Scientist: The target is large ribosomal subunit protein uL22 from the Patescibacteria group: MEIIALSKSVRIAPRKVRLVADAIRKLSVQTALDSLSNVNKRSAGPLEKTLKSAIANAKNNSKVSFESLAIKSIDILEAPSYKRYHASTKGRVHPYKRRGSHIRIILTDNKSQISNLKSQISSKEPNVQNSNDRKESK

The starting antibody Fv, numbered sequentially along each chain, is: VH: EVQLQQSGAELVKPGASVKLSCTASGFNLKDRQIHWVKQRPEQGLEWIGRIFPRIGYIKYDPKFQGKATITADTSSNTAYLQLSSLTSEDTAVYYCARGYLLDYWGQGTTLTVSS VL: DIVLTQSQKFMSTSVGDRVSVTCKASQNVDNDLAWYQQKPGQSPKALIYSASSRYSGVPDRFTGSGSGTDFTLTISNVQSEDLAEYFCQQYDSTLLTFGGGTKLEIK

Modelled complex:
């Protein structure tokens, strides 16, 4: 079972968000949440908020308790650029574009994770998405 | 089994310092936040601060800045709260609690500051 | 600081009744609100996280509701062991704050 939370159009470049995401991808949900509240980076806030949303969704929608959760993936997707302008003392504007991000966090139940691993032993390899996320994170 | 075992009751004189301990079992203290909370009968619960030993991060409520010092020793799986320049206002029960959500609490340590 | 106000400091009820404990935040805290139960002589026990999510082992008769600034812990079919003080707590800010508490007495 997968529990999904998405934060769209976060006004932080994907590369900056991925640096924080990589630091927590391999952690338990509990340790990741504990870590994010102590990180002094702009992108920690949006990741923390997305993770909290996923945790709330797990109980509200899927009846999975906080104690049973595991991180399946954290995906940082490029969002459409947004315009910014430099203020100038000469009264002119200098348009430029800033990159944005979508943050998608997928959680799973530890029991569902164990059940999926048993099924994968008989038919296919462990979740390749998690391995690719680790490589993508660095 | 998760446990947070706190040190025993303390009776101390004003102006002294005291160091309270909170020893974790059933989990690695290094990987979790530990919070300290003060409780006085008519004042309720007051958050003092937290430590995340994995990265050595510590945060205090401004009201306790200079009063409280939070440390941890990961080799003994123990967190500490040191209180300095004790006054009667420091008489309280002090709890340690685990995690971002404060999902588990120790049994509390009673501190009495009395001349 | 985000102030949490529990307007009723003391409530009295009977076994089998339904009671509601309220908590009002001085500003929006989304659903970053927890509820704790403290029985006499004991440490607080976590009941609810994310405004409405019960921890494992918490009876179904405990229901959290609300979001933003107004939150409620409802205890249905009150049992004698529910004699306790109940606290709300917000974790929307990096400076955590607690409500003043509501003492529930069972006749």
């Amino acid at each position: 079972m997968e529990i999904i939370a998405l934060s769209k159009s976060v006004r932080i470049a994907p590369r900056k968000v991925r640096l924080v995401a990589d630091a927590i991808r391999k952690l338990s949900v509990q340790t990741a949440l504990d870590s994010l509240s102590n990180v002094n980076k702009r992108s920690a806030g949006p990741l923390e908020k997305t993770l909290k949303s996923a945790i709330a969704n797990a109980k509200n929608n899927s009846k999975v308790s906080f104690e049973s959760l595991a991180i399946k993936s954290i995906d940082i997707l490029e969002a459409p650029s947004y315009k910014r302008y430099h203020a100038s003392t000469k009264g002119r504007v200098h348009p430029y574009k800033r990159r944005g991000s979508h943050i998608r966090i997928i959680l799973t139940d530890n029991k569902s994770q164990i059940s999926n691993l048993k099924s994968q032993i008989s038919s296919k390899e462990p979740n390749v998405q998690n391995s690719n996320d680790r490589k993508e994170s660095k | 089994e998760v446990q947070l075992q706190q040190s025993g009751a303390e009776l101390v004189k004003p102006g002294a310092s005291v160091k309270l301990s909170c020893t974790a079992s059933g989990f690695n203290l290094k990987d979790r936040q530990i919070h300290w909370v003060k409780q006085r009968p008519e004042q309720g619960l007051e958050w003092i601060g937290r430590i995340f030993p994995r990265i050595g991060y510590i945060k205090y409520d401004p009201k306790f800045q200079g009063k409280a010092t939070i440390t941890a020793d990961t080799s003994s799986n123990t967190a500490y709260l040191q209180l300095s320049s004790l006054t009667s206002e420091d008489t309280a029960v002090y709890y340690c609690a685990r995690g971002y959500l404060l999902d588990y609490w120790g049994q509390g340590t009673t501190l009495t500051v009395s001349s | 600081d985000i102030v949490l106000t529990q307007s009723q400091k003391f409530m009295s009820t009977s076994v089998g009744d339904r009671v509601s404990v309220t908590c009002k935040a001085s500003q929006n805290v989304d659903n970053d609100l927890a509820w704790y139960q403290q029985k006499p002589g004991q440490s607080p026990k976590a009941l609810i996280y994310s405004a409405s999510s019960r921890y494992s082992g918490v009876p179904d008769r405990f229901t959290g509701s609300g979001s933003g600034t107004d939150f409620t812990l409802t205890i249905s079919n009150v049992q004698s062991e529910d004699l306790a003080e109940y606290f709300c707590q917000q974790y929307d800010s990096t400076l955590l704050t607690f409500g003043g508490g509501t003492k529930l007495e069972i006749k």

Colleague: Every structure and effect we discuss is computed, not measured.

Scientist: What happens with F to M at heavy position 52 and S to K at light position 50?

Colleague: The pair is predicted to destabilize the complex severely. Heavy F52 lies against target D34 and S35, while light S50 has no stable contact. The variant cannot be placed reliably, so the cause stays open.

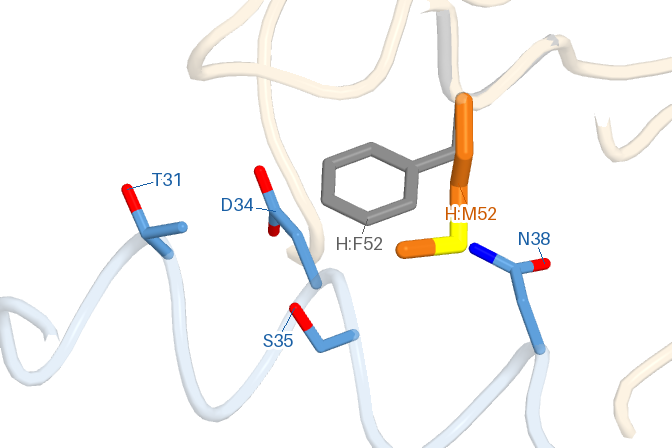
Heavy F to M at position 52, overlaid on the earlier pose near target D34 and S35, with the old side chain gray, the new orange and the target blue. Here and below, any dashes link polar atoms that lie close in one sampled model; a bond that most other predictions lack is treated as absent in the text.

Scientist: And R to L at heavy position 32?

Colleague: That replacement is predicted to be very harmful. The arginine rests against target Q30 and forms a salt bridge with D34. Leucine yields no trustworthy pose, probably because it cannot pair with that negative charge.

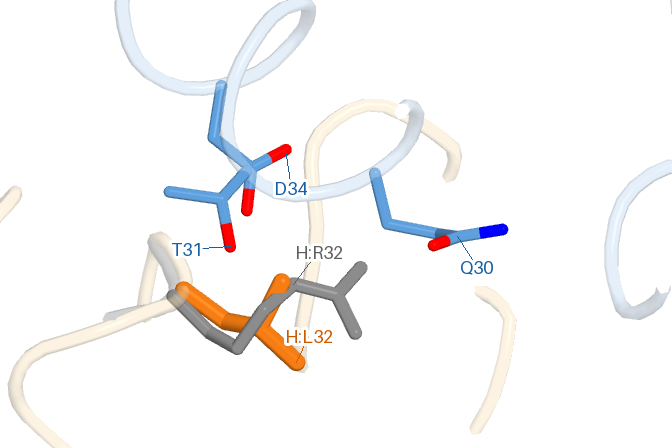
Heavy R to L at position 32, overlaid on the earlier pose near target Q30, T31 and D34.

Scientist: How about Q to N at heavy position 33 with I to L at heavy position 55?

Colleague: This scores above the start and becomes the parent sequence. Like glutamine, asparagine hydrogen bonds to target D34 and S37, but it adds N38, so the shorter amide may fit this polar patch better. Position 55 goes from grazing target N38 to grazing S35. Neither replacement can be credited alone.

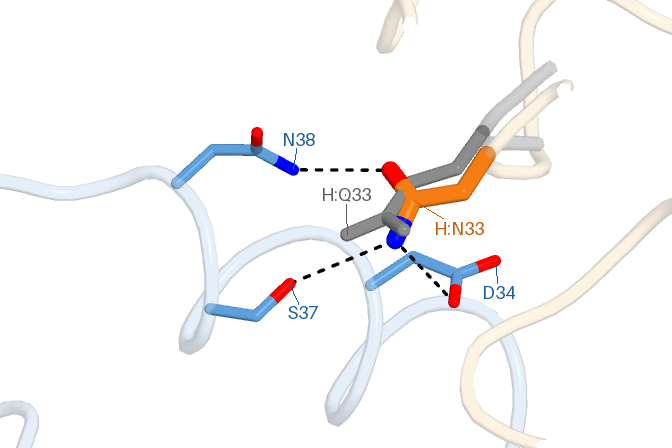
Heavy Q to N at position 33, with target D34, S37 and N38.

Scientist: What does Y to T at heavy position 100 do?

Colleague: It is predicted to strengthen binding and is carried forward. Threonine gives up tyrosine's contacts with target S37, E48 and K52, but keeps L33 and the backbone hydrogen bond to D34. It adds another bond to D34, and the backbone of light Y91 now bonds to target K52. A small hydroxyl side chain seems to suit this spot in CDR-H3.

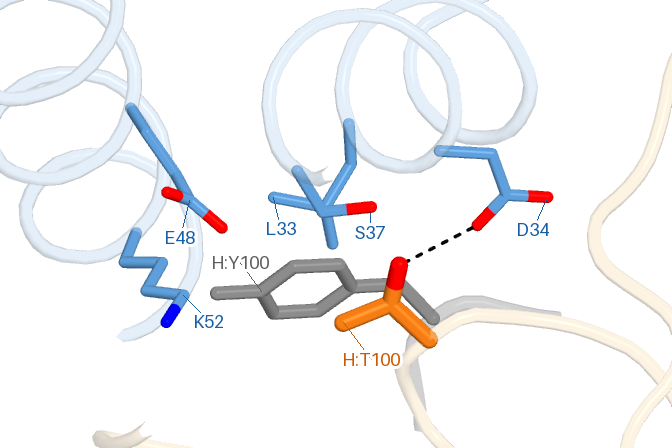
Heavy Y to T at position 100, with target L33, D34, S37, E48 and K52.

Scientist: What about S to T at light position 56 and D to S at light position 92?

Colleague: They are predicted to be harmless, but bring no gain and are dropped. Before and after, these positions only brush target S65 and K52, respectively.

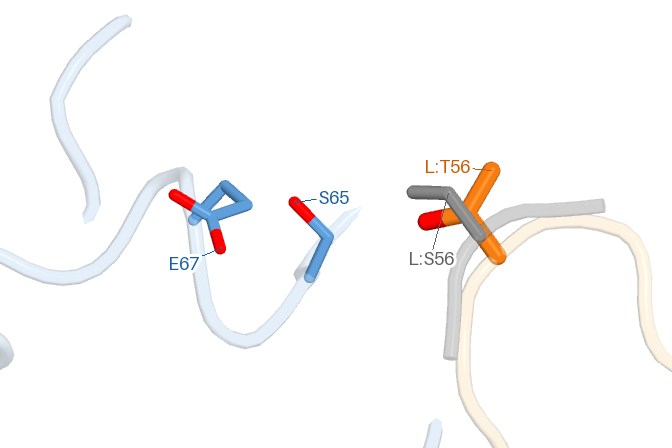
Light S to T at position 56, with target S65 and E67.

Scientist: Suppose a round combines N to Y at heavy position 33 and L to Y at heavy position 101?

Colleague: It scores far below the parent sequence. Heavy N33 bonds to target D34, S37 and N38, and heavy L101 touches F66, but the variant has no dependable placement. A bulky ring may disrupt the network at 33, though this round cannot separate the replacements.

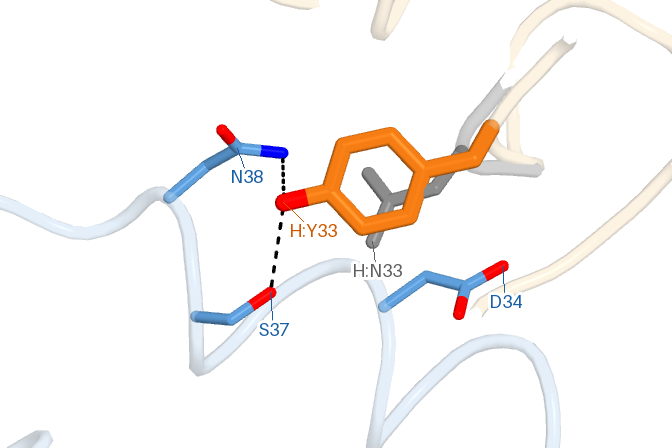
Heavy N to Y at position 33, with target D34, S37 and N38.

Scientist: And Y to F at light position 91?

Colleague: Predicted binding is essentially unchanged, so tyrosine stays. The hydrogen bond to target K52 comes from the backbone and survives losing the hydroxyl. Phenylalanine also leans against that lysine, without evident benefit.

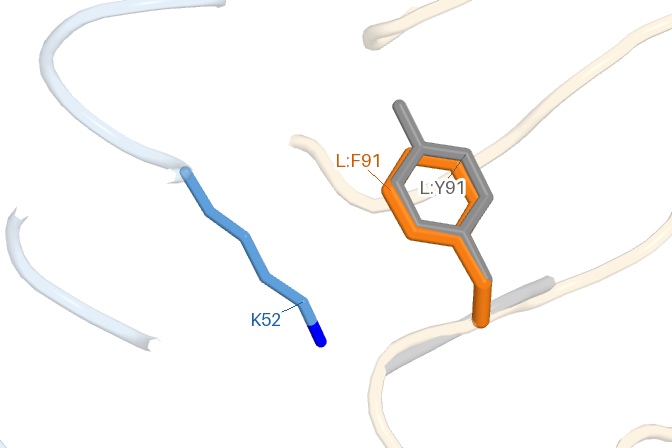
Light Y to F at position 91, with target K52.

Scientist: How do F to W at heavy position 52 and S to E at light position 53 fare?

Colleague: Together they are predicted to weaken binding. Tryptophan covers the same target residues as phenylalanine: D34, S35 and N38. Where serine only skims target K59, glutamate forms a salt bridge and also hydrogen bonds to N60. These contacts look favorable and leave the decline unexplained.

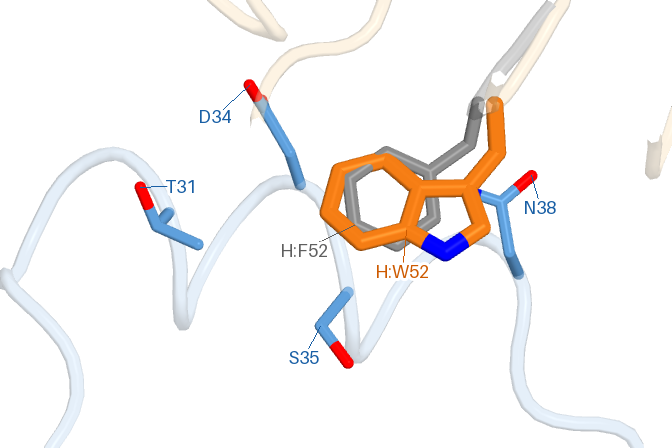
Heavy F to W at position 52, with target D34, S35 and N38.

Scientist: What comes of G to N at heavy position 99 with S to Q at light position 53?

Colleague: This round is predicted to destabilize the complex sharply. The glutamine bonds to the target backbone at A56, A58 and K59. Glycine only grazes target D34, whereas asparagine bonds to Q30, and heavy R32 loses both its Q30 contact and its D34 salt bridge. Displacing that arginine is a plausible cause, consistent with the earlier leucine result.

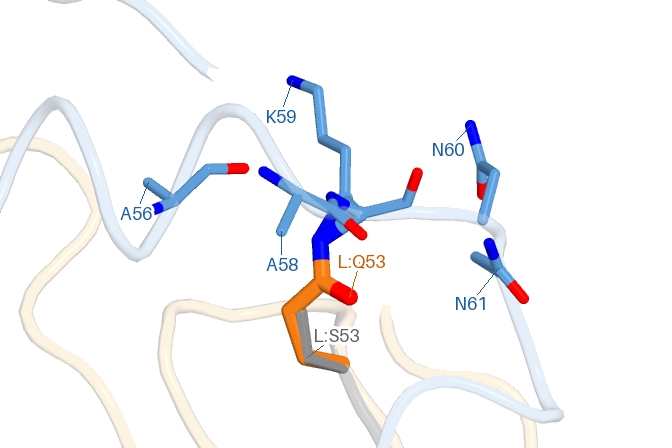
Light S to Q at position 53, with target A56, A58, K59 and N60.

Scientist: Now take Y to F at light position 49 and S to G at light position 53.

Colleague: The combination scores below the parent sequence. At framework position 49, the ring still meets target I55 and F66, but the hydrogen bond to the F66 backbone disappears. Glycine, like serine, hardly reaches target K59. The missing hydroxyl at 49 may be responsible, although glycine could also loosen the loop.

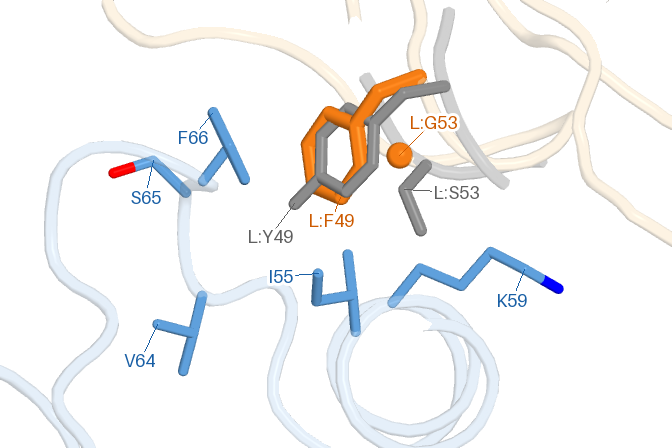
Light Y to F at position 49 and S to G at position 53, with target I55, K59 and F66.

Scientist: What about Y to F at light position 55?

Colleague: It is predicted to be neutral and is not kept. Tyrosine's contact with target F66 goes, while light Y91 settles against target K52. Either the lost contact matters little or the gain offsets it.

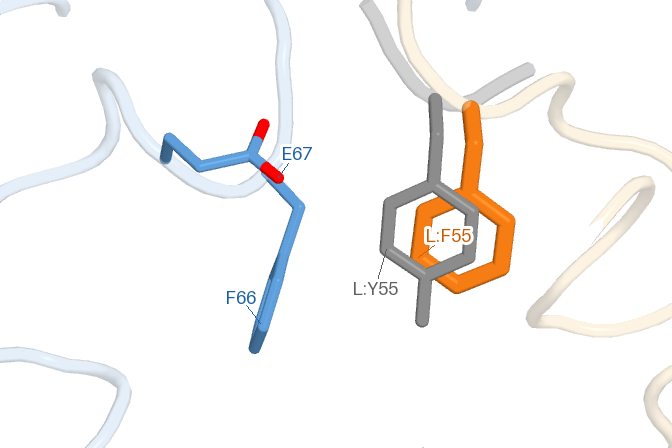
Light Y to F at position 55, with target F66 and E67.

Scientist: And Y to Q at heavy position 57 with L to Y at heavy position 101?

Colleague: These are predicted to stabilize the complex, and both join the parent sequence. Glutamine keeps the contact with target N38, which heavy L55 now touches too. Tyrosine at 101 reaches target L33 as well as F66, perhaps covering that hydrophobic surface better than leucine. The credit cannot be divided, but tolerance of Y101 points to Y33 as the earlier problem.

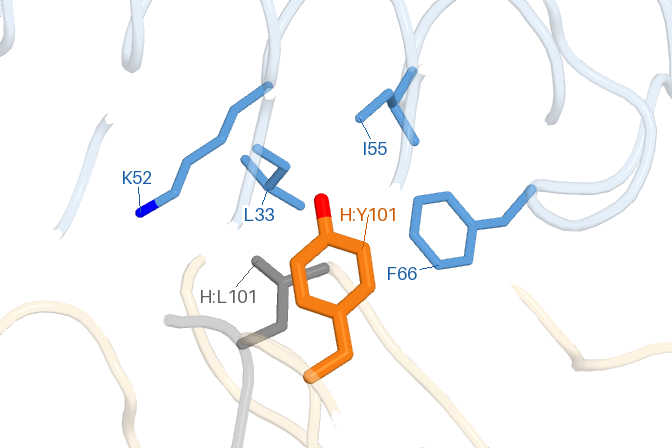
Heavy L to Y at position 101, with target L33, K52, I55 and F66.

Scientist: Does N to F at heavy position 28 matter?

Colleague: It scores level with the parent sequence, which stands. Neither side chain holds a lasting contact with the target from this part of CDR-H1.

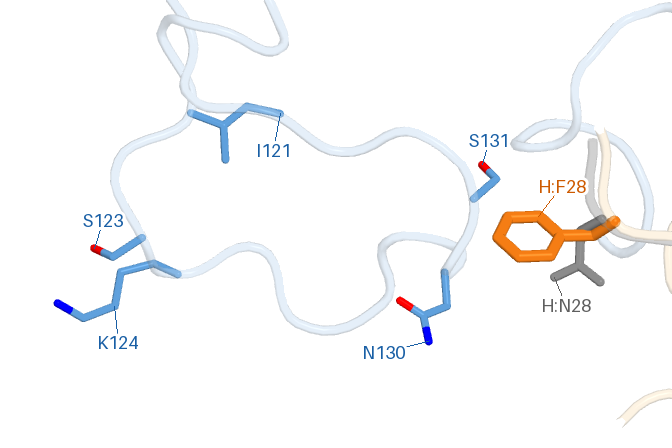
Heavy N to F at position 28, with target I121, S123 and K124.

Scientist: How about Q to F at heavy position 57 and Y to Q at light position 55?

Colleague: The pair is predicted to be harmful. Phenylalanine adds target V39 to the N38 contact, while light 55 loses its faint touch on target E67. The pose shifts: heavy T100 and Y101 leave target L33, and heavy L55 leaves N38. Those losses may outweigh the gains, whichever replacement drives the movement.

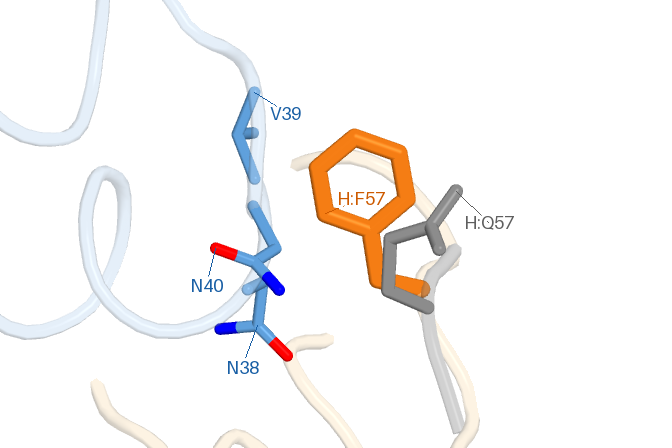
Heavy Q to F at position 57, with target N38, V39 and N40.

Scientist: And N to K at heavy position 33 with T to H at heavy position 100?

Colleague: Binding is predicted to weaken greatly. Lysine lacks asparagine's hydrogen bond to target N38. Histidine lacks threonine's extra bond to target D34 and reaches K52 instead, as tyrosine does, while light D32 and Y91 stop nestling against K52. Both positions appear to prefer compact polar residues, though their effects are entangled here.

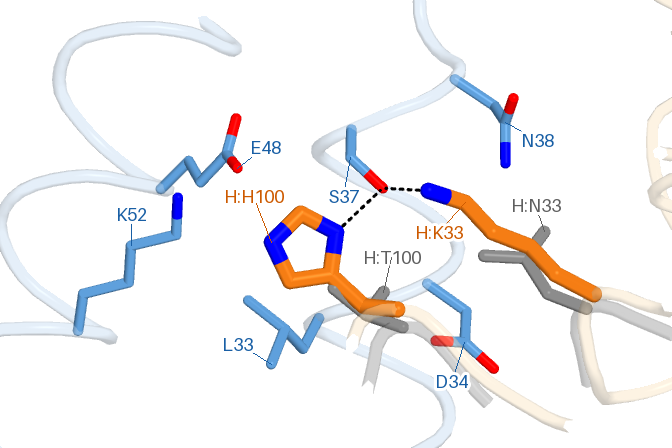
Heavy T to H at position 100 and N to K at position 33, with target D34, S37, N38 and K52.

Scientist: Which design comes out best overall?

Colleague: The one with heavy N33, L55, Q57, T100 and Y101 and the original light chain. It scores far above the start, with a confidently predicted interface: VH: EVQLQQSGAELVKPGASVKLSCTASGFNLKDRNIHWVKQRPEQGLEWIGRIFPRLGQIKYDPKFQGKATITADTSSNTAYLQLSSLTSEDTAVYYCARGTYLDYWGQGTTLTVSS VL: DIVLTQSQKFMSTSVGDRVSVTCKASQNVDNDLAWYQQKPGQSPKALIYSASSRYSGVPDRFTGSGSGTDFTLTISNVQSEDLAEYFCQQYDSTLLTFGGGTKLEIK

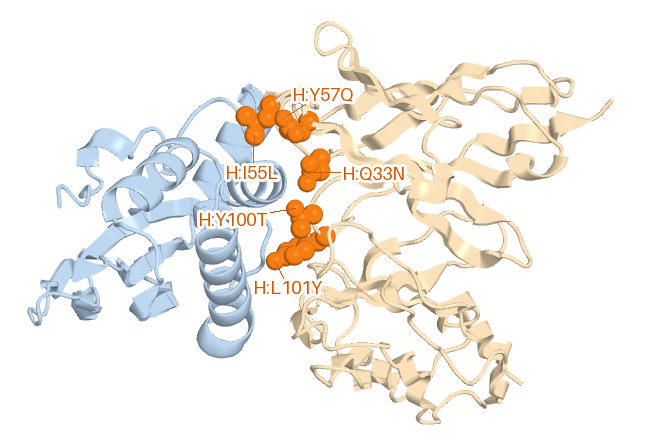
The final complex, with the target pale blue, the binder pale orange and side chains that differ from the start as orange spheres.

Scientist: So what does this target want from a binder?

Colleague: The predictions favor a close polar fit around target D34, S37 and N38: arginine at heavy 32 for the salt bridge, a short amide at heavy 33 and a small hydroxyl residue at heavy 100. Heavy R50 adds hydrogen bonds there, with F52, L55 and Q57 resting alongside. Tyrosines at heavy 101 and light 49 suit the hydrophobic patch of target L33, I55 and F66, while acidic light D32 pairs with target K52.

They argue against removing or crowding heavy R32, including by enlarging heavy G99, and against bulky residues at heavy 33 and 100. Extra bonds from light 53 appear only in pairs that score lower, so more contacts alone are no assurance of stronger predicted binding.